# Side-chain replacements in a nanobody against a Chlorobiota T9SS domain protein

A glutamate on the last strand of the target lies within reach of several neighbouring residues of the nanobody's CDR3 loop. The target is a T9SS C-terminal target domain-containing protein from a Chlorobiota bacterium, and the sequence shown may be one domain of it.

Target: MKGLLRIEVPEGLVIKDTELLNLEGRQVKRFKKGLTVLKVSDIPASPYVLRINTSEGVFTEKVVVE

Starting nanobody: QVQLQESGGGLVQAGGSLRLSCAASGRTSRIFYIGWFRQAPGKEREFVATVDVGDGSTVYADFVKGRFTLSRDNAKNMVYLQMNSLKPEDTAVYYCGASIIRLGGTSEEAYKYWGQGTQVTVSS

Numbering is sequential along each chain, with no antibody scheme applied. All structures are computer-generated, and every effect on binding is predicted from them rather than measured.

The glutamate is target Glu61, initially hydrogen-bonded by binder Gly105, Thr106 and Ser107. Binder Ile100 and Ile101 cover a nonpolar patch formed by target Val9, Pro10, Leu13 and Phe59. Binder Arg102 and, from CDR1, Arg30 pair with target Glu8 and Glu56, respectively. Each trial alters the parent, meaning the best nanobody so far.

## Threonine in place of Ser107

Threonine at this CDR3 position is predicted to be harmless but no help. It preserves serine's hydrogen bonds to target Glu61 and the Lys62 backbone. An added backbone bond to Glu61 and a contact with target Thr60 bring no evident benefit, so the parent stays.

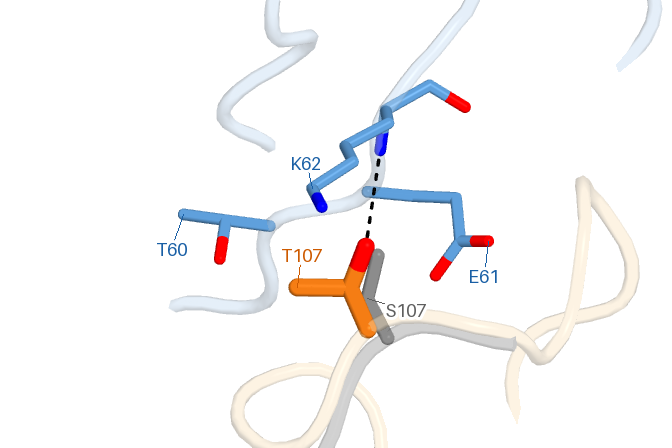
Threonine in place of Ser107 beside Thr60, Glu61 and Lys62, with the old side chain gray, the new one orange and target residues blue. In every panel, a dashed line is a polar contact in that particular model; the text goes by what most predictions agree on, which may be fewer bonds.

## Isoleucine in place of Arg30

With isoleucine here in CDR1, the nanobody is predicted to bind more weakly. Arginine rests against target Pro10 and forms a salt bridge with Glu56. The variant has no reliable modelled position, but the missing charge is a plausible cause.

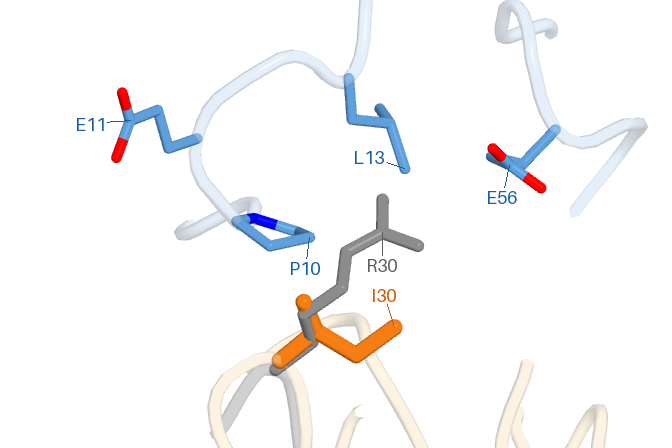
Isoleucine in place of Arg30, with target Pro10, Glu11, Leu13 and Glu56.

## Serine in place of Arg102

Serine at this CDR3 position is predicted to impair binding. Arginine holds target Glu8 through a backbone-to-backbone hydrogen bond, close packing and a salt bridge. The variant's placement is uncertain; serine could keep the backbone bond, but lacks arginine's reach and charge.

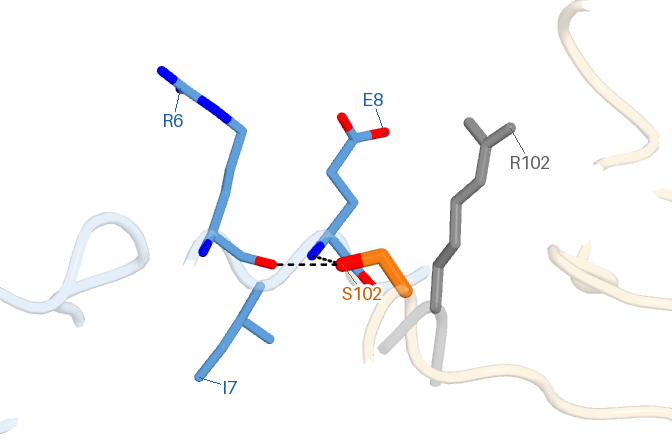
Serine in place of Arg102, with target Arg6, Ile7 and Glu8.

## Aspartate in place of Ile101

The aspartate variant is far less likely to bind, by the model. Isoleucine in CDR3 nestles against target Val9, Leu13 and Phe59. No dependable complex emerges, probably because a carboxylate would shed water here without gaining a polar partner.

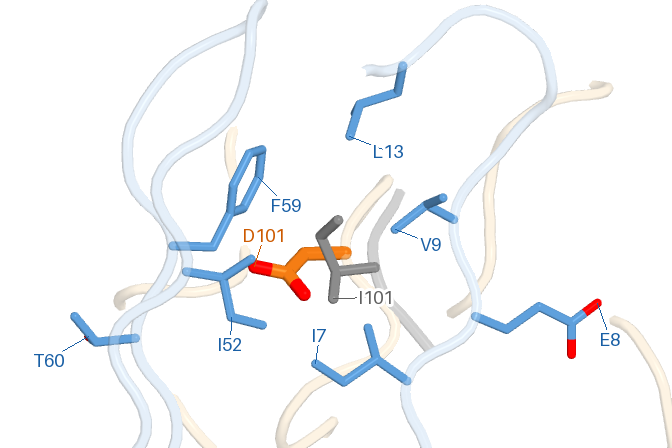
Aspartate in place of Ile101, laid onto the parent's pose near target Val9, Leu13 and Phe59.

## Tyrosine in place of Gly104

Tyrosine comes out ahead in the prediction and enters the parent. Glycine only grazes target Glu61, whereas the ring lies against Glu61 and Val63. This added surface apparently outweighs losses nearby in CDR3: Leu103 leaves target Leu50 and Val63, and Gly105 gives up its bond to Glu61.

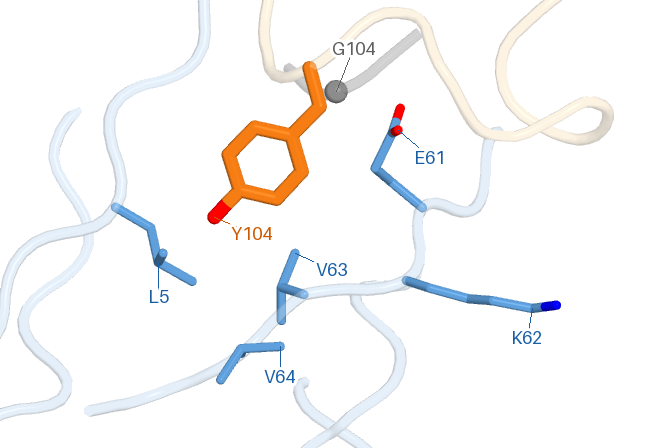
Tyrosine in place of Gly104, with target Glu61, Lys62 and Val63.

## Phenylalanine in place of Ile101, arginine in place of Ser107

Together, these replacements are predicted to be very harmful. In the parent, Ile101 contacts target Val9 and Phe59, while Ser107 bonds to Glu61 and Lys62. Either larger side chain might crowd its site, but the variant cannot be placed reliably and neither can be singled out.

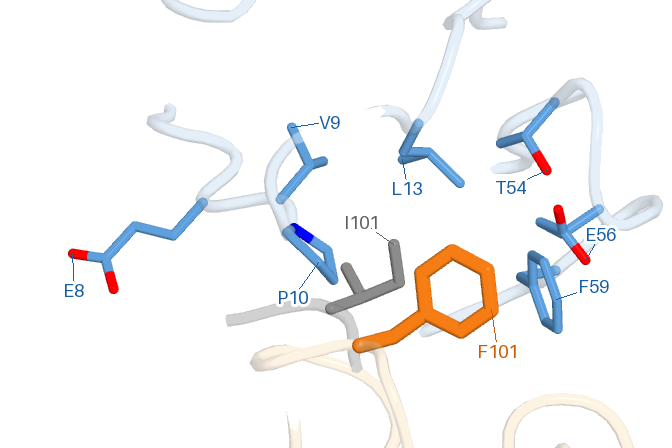
Phenylalanine in place of Ile101, with target Val9, Pro10, Leu13 and Phe59.

## Lysine in place of Phe32

Lysine at this CDR1 position is predicted to weaken binding. Phenylalanine covers target Glu8 and Val9; lysine forms a salt bridge with Glu8 and touches Pro10, but leaves Val9. The charge pair seems not to repay the lost aromatic packing.

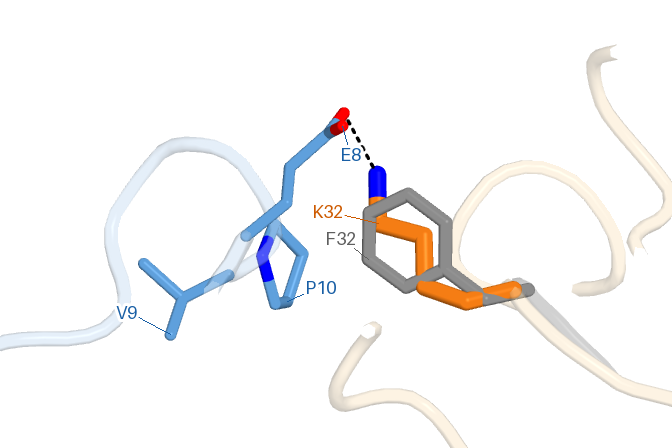
Lysine in place of Phe32, with target Glu8, Val9 and Pro10.

## Serine in place of Ile101, isoleucine in place of Glu109

This CDR3 pair falls far behind in the prediction. It removes the side chains that meet target Val9 and Phe59 (Ile101) and Thr60 (Glu109), and leaves the binding geometry unresolved. A polar residue at 101 is suspect after the aspartate trial, although the effects are not separated.

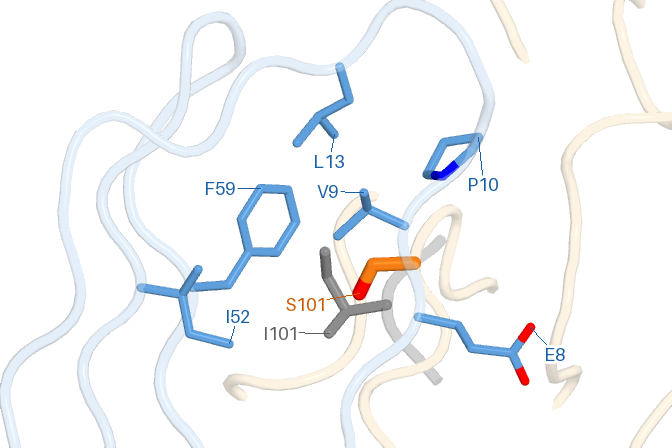
Serine in place of Ile101, laid onto the parent's pose near target Val9, Leu13 and Phe59.

## Glutamine in place of Arg30

The glutamine variant is less likely to bind, by the model. It still touches target Pro10 but loses the salt bridge to Glu56. As with isoleucine, the result suggests that positive charge matters here.

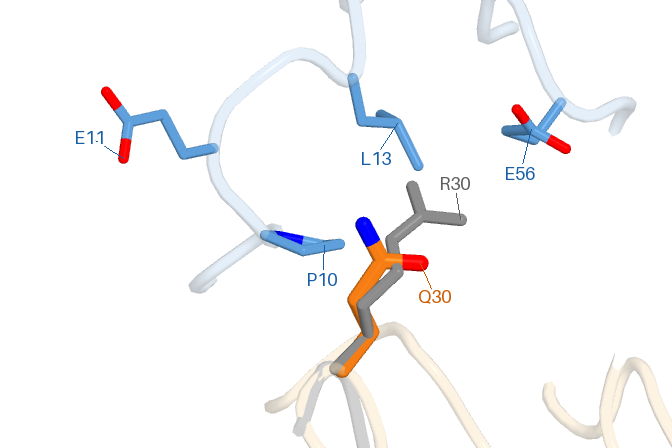
Glutamine in place of Arg30, with target Pro10, Glu11, Leu13 and Glu56.

## Aspartate in place of Phe32, glutamate in place of Leu103

The doubly acidic variant is predicted to bind much more weakly. In the parent, Phe32 contacts target Glu8 and Val9, and Leu103 contacts Ile7 and Glu61. The model finds no trustworthy arrangement. Either replacement could sacrifice nonpolar packing and repel a target glutamate.

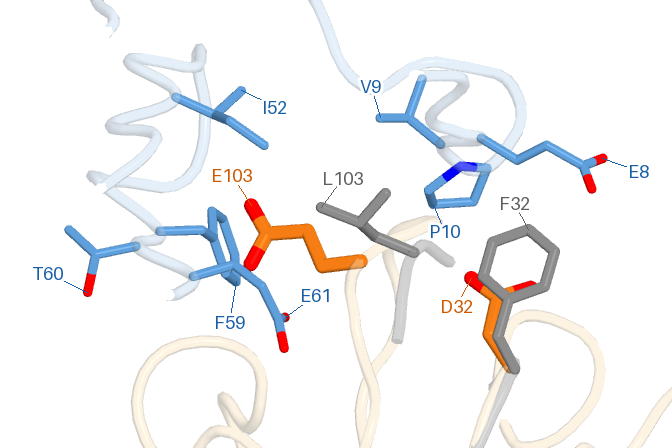
Aspartate in place of Phe32 and glutamate in place of Leu103, laid onto the parent's pose near target Glu8, Val9 and Glu61.

## Arginine in place of Thr106, serine in place of Ala110

These CDR3 replacements are jointly predicted to improve binding, and both are kept. Thr106 now only brushes target Glu61, whereas arginine bonds to it through the backbone, with no salt bridge seen. Serine retains alanine's backbone pairing with target Thr60 and adds a hydrogen bond to Glu61.

Binder Gly105 also regains its bond to Glu61, and Glu109 pairs with the Thr60 backbone. The richer network may explain the gain, which cannot be assigned to either replacement alone.

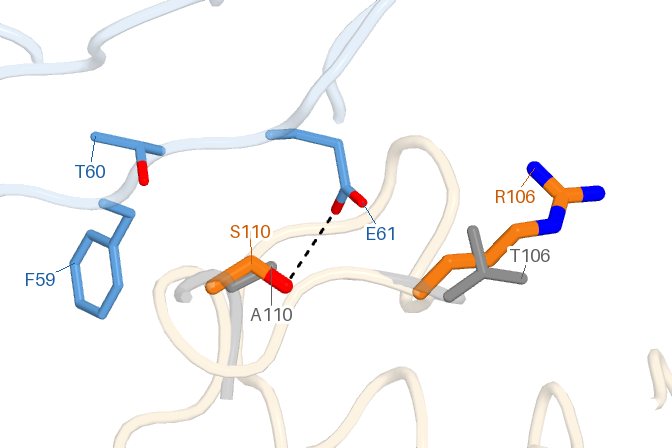
Arginine in place of Thr106 and serine in place of Ala110, with target Phe59, Thr60 and Glu61.

## Alanine in place of Gly105

Alanine is predicted to impair binding severely. Glycine's backbone bond to target Glu61 disappears, as do those from binder Arg106 and Ser107, including the serine's side-chain bond. The loop probably needs a conformation, or a close approach, that a methyl group hinders.

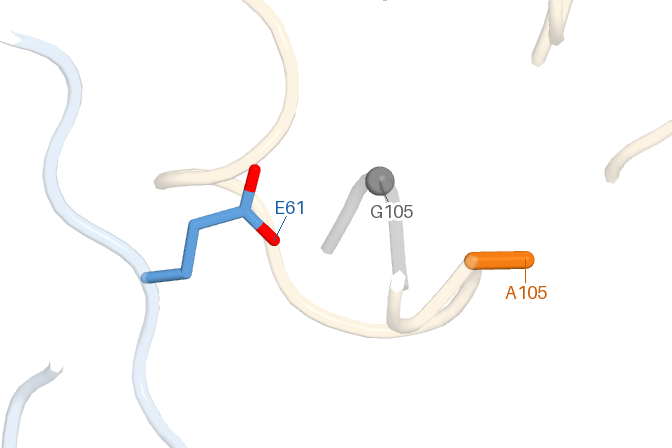
Alanine in place of Gly105, with target Glu61.

## Tyrosine in place of Arg106

By the model, the tyrosine variant is much less likely to bind. Position 106 loses steady contact with the target, binder Gly105 and Ser107 lose their backbone bonds to Glu61, and Glu109 unpairs from Thr60. Binder Phe32 gains a contact with target Pro10, but the ring at 106 appears to unsettle the loop.

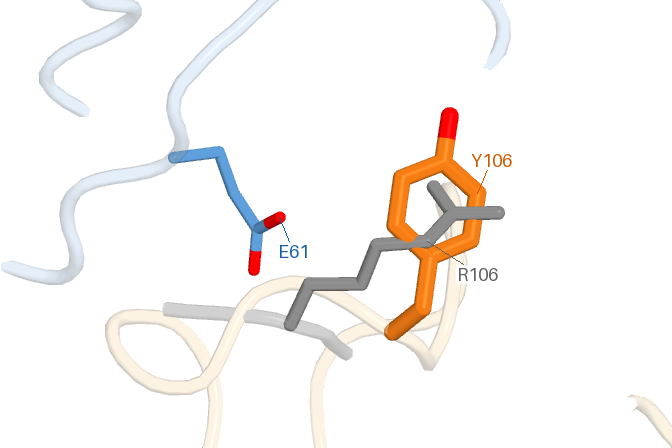
Tyrosine in place of Arg106, with target Glu61.

## Alanine in place of Glu108

This CDR3 replacement is predicted to be helpful and is carried forward. Neither side chain touches the target consistently, so contacts do not explain the result. Less negative charge near an acidic site is one possibility.

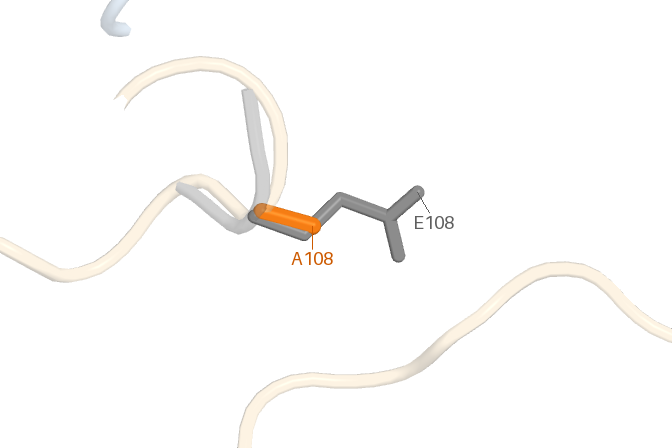
Alanine in place of Glu108, with no target residue close enough to be drawn.

## Tyrosine in place of Arg30

Tyrosine here is predicted to be strongly harmful. Arginine's contacts with target Pro10 and Glu56 give way to an ill-defined complex. Like isoleucine and glutamine, tyrosine cannot form the salt bridge, and its bulk may add to the penalty.

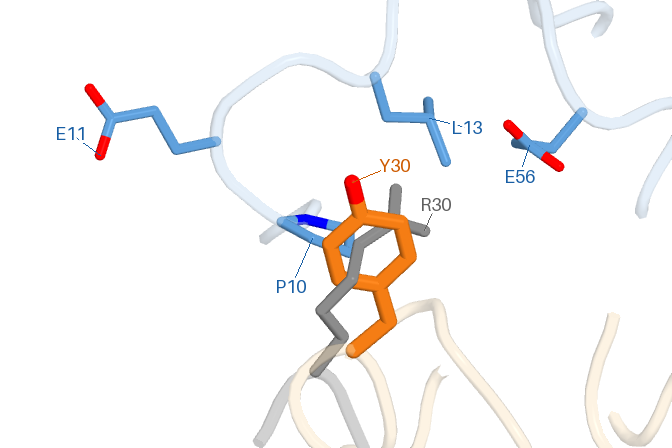
Tyrosine in place of Arg30, with target Pro10, Glu11, Leu13 and Glu56.

## Leucine in place of Ser110

The leucine variant is predicted to bind more tightly and becomes the parent. Backbone pairing with target Thr60 persists, while serine's hydrogen bond to Glu61 gives way to packing against that residue.

Elsewhere in the binder, Leu103 returns to target Val63, Tyr104 adds a backbone bond to Glu61, and Glu109 leans on Thr60. Ile100 leaves Phe59, and Ser107 loses its side-chain bond to Glu61. A closer fit along the strand seems to outweigh these losses.

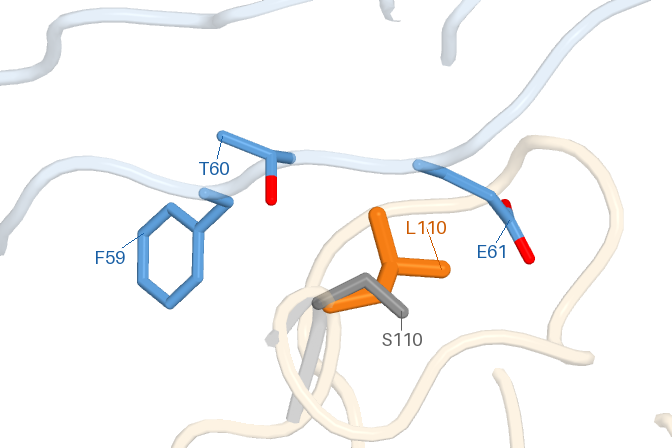
Leucine in place of Ser110, with target Phe59, Thr60 and Glu61.

## Threonine in place of Ser107 in the Leu110 parent

Threonine leaves predicted binding about the same. It keeps serine's contacts with target Glu61 and Lys62 and restores a side-chain hydrogen bond to Glu61. The extra bond brings no clear advantage, and serine is retained.

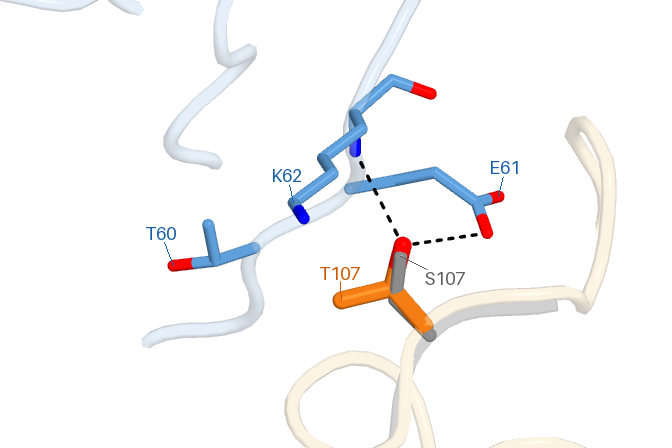
Threonine in place of Ser107, with target Thr60, Glu61 and Lys62.

## The resulting design and the target's preferences

The best design carries Tyr104, Arg106, Ala108 and Leu110. It comes out far ahead of the starting nanobody in the prediction, and its interface is modelled with confidence.

Final nanobody: QVQLQESGGGLVQAGGSLRLSCAASGRTSRIFYIGWFRQAPGKEREFVATVDVGDGSTVYADFVKGRFTLSRDNAKNMVYLQMNSLKPEDTAVYYCGASIIRLYGRSAELYKYWGQGTQVTVSS

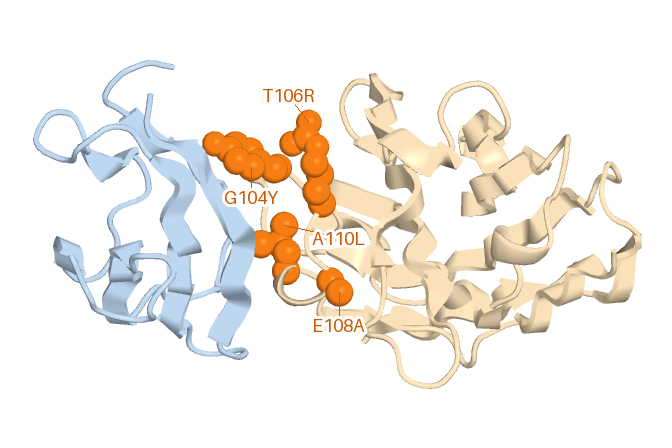
The final complex, with the target pale blue, the binder pale orange and side chains that differ from the start as orange spheres.

The predictions favor a CDR3 whose backbone, at positions 104 to 107, gathers around target Glu61, while 109 and 110 pair with Thr60. The preferred residues are tyrosine at 104 against target Val63, glycine at 105, arginine rather than tyrosine at 106, serine or threonine at 107, alanine rather than glutamate at 108, and leucine at 110.

Across the rest of the site, they favor Arg30 and Arg102 opposite target Glu56 and Glu8, Phe32 over Val9, and Ile101 against Phe59. Binder Ile100 and Leu103 supply further nonpolar contact, although neither is tested alone.

The changes to avoid, by the model, are neutralizing Arg30 or Arg102, putting charge on the nonpolar contacts at 32 or 101, and adding even a methyl group at 105. An extra salt bridge or hydrogen bond does not by itself improve predicted binding.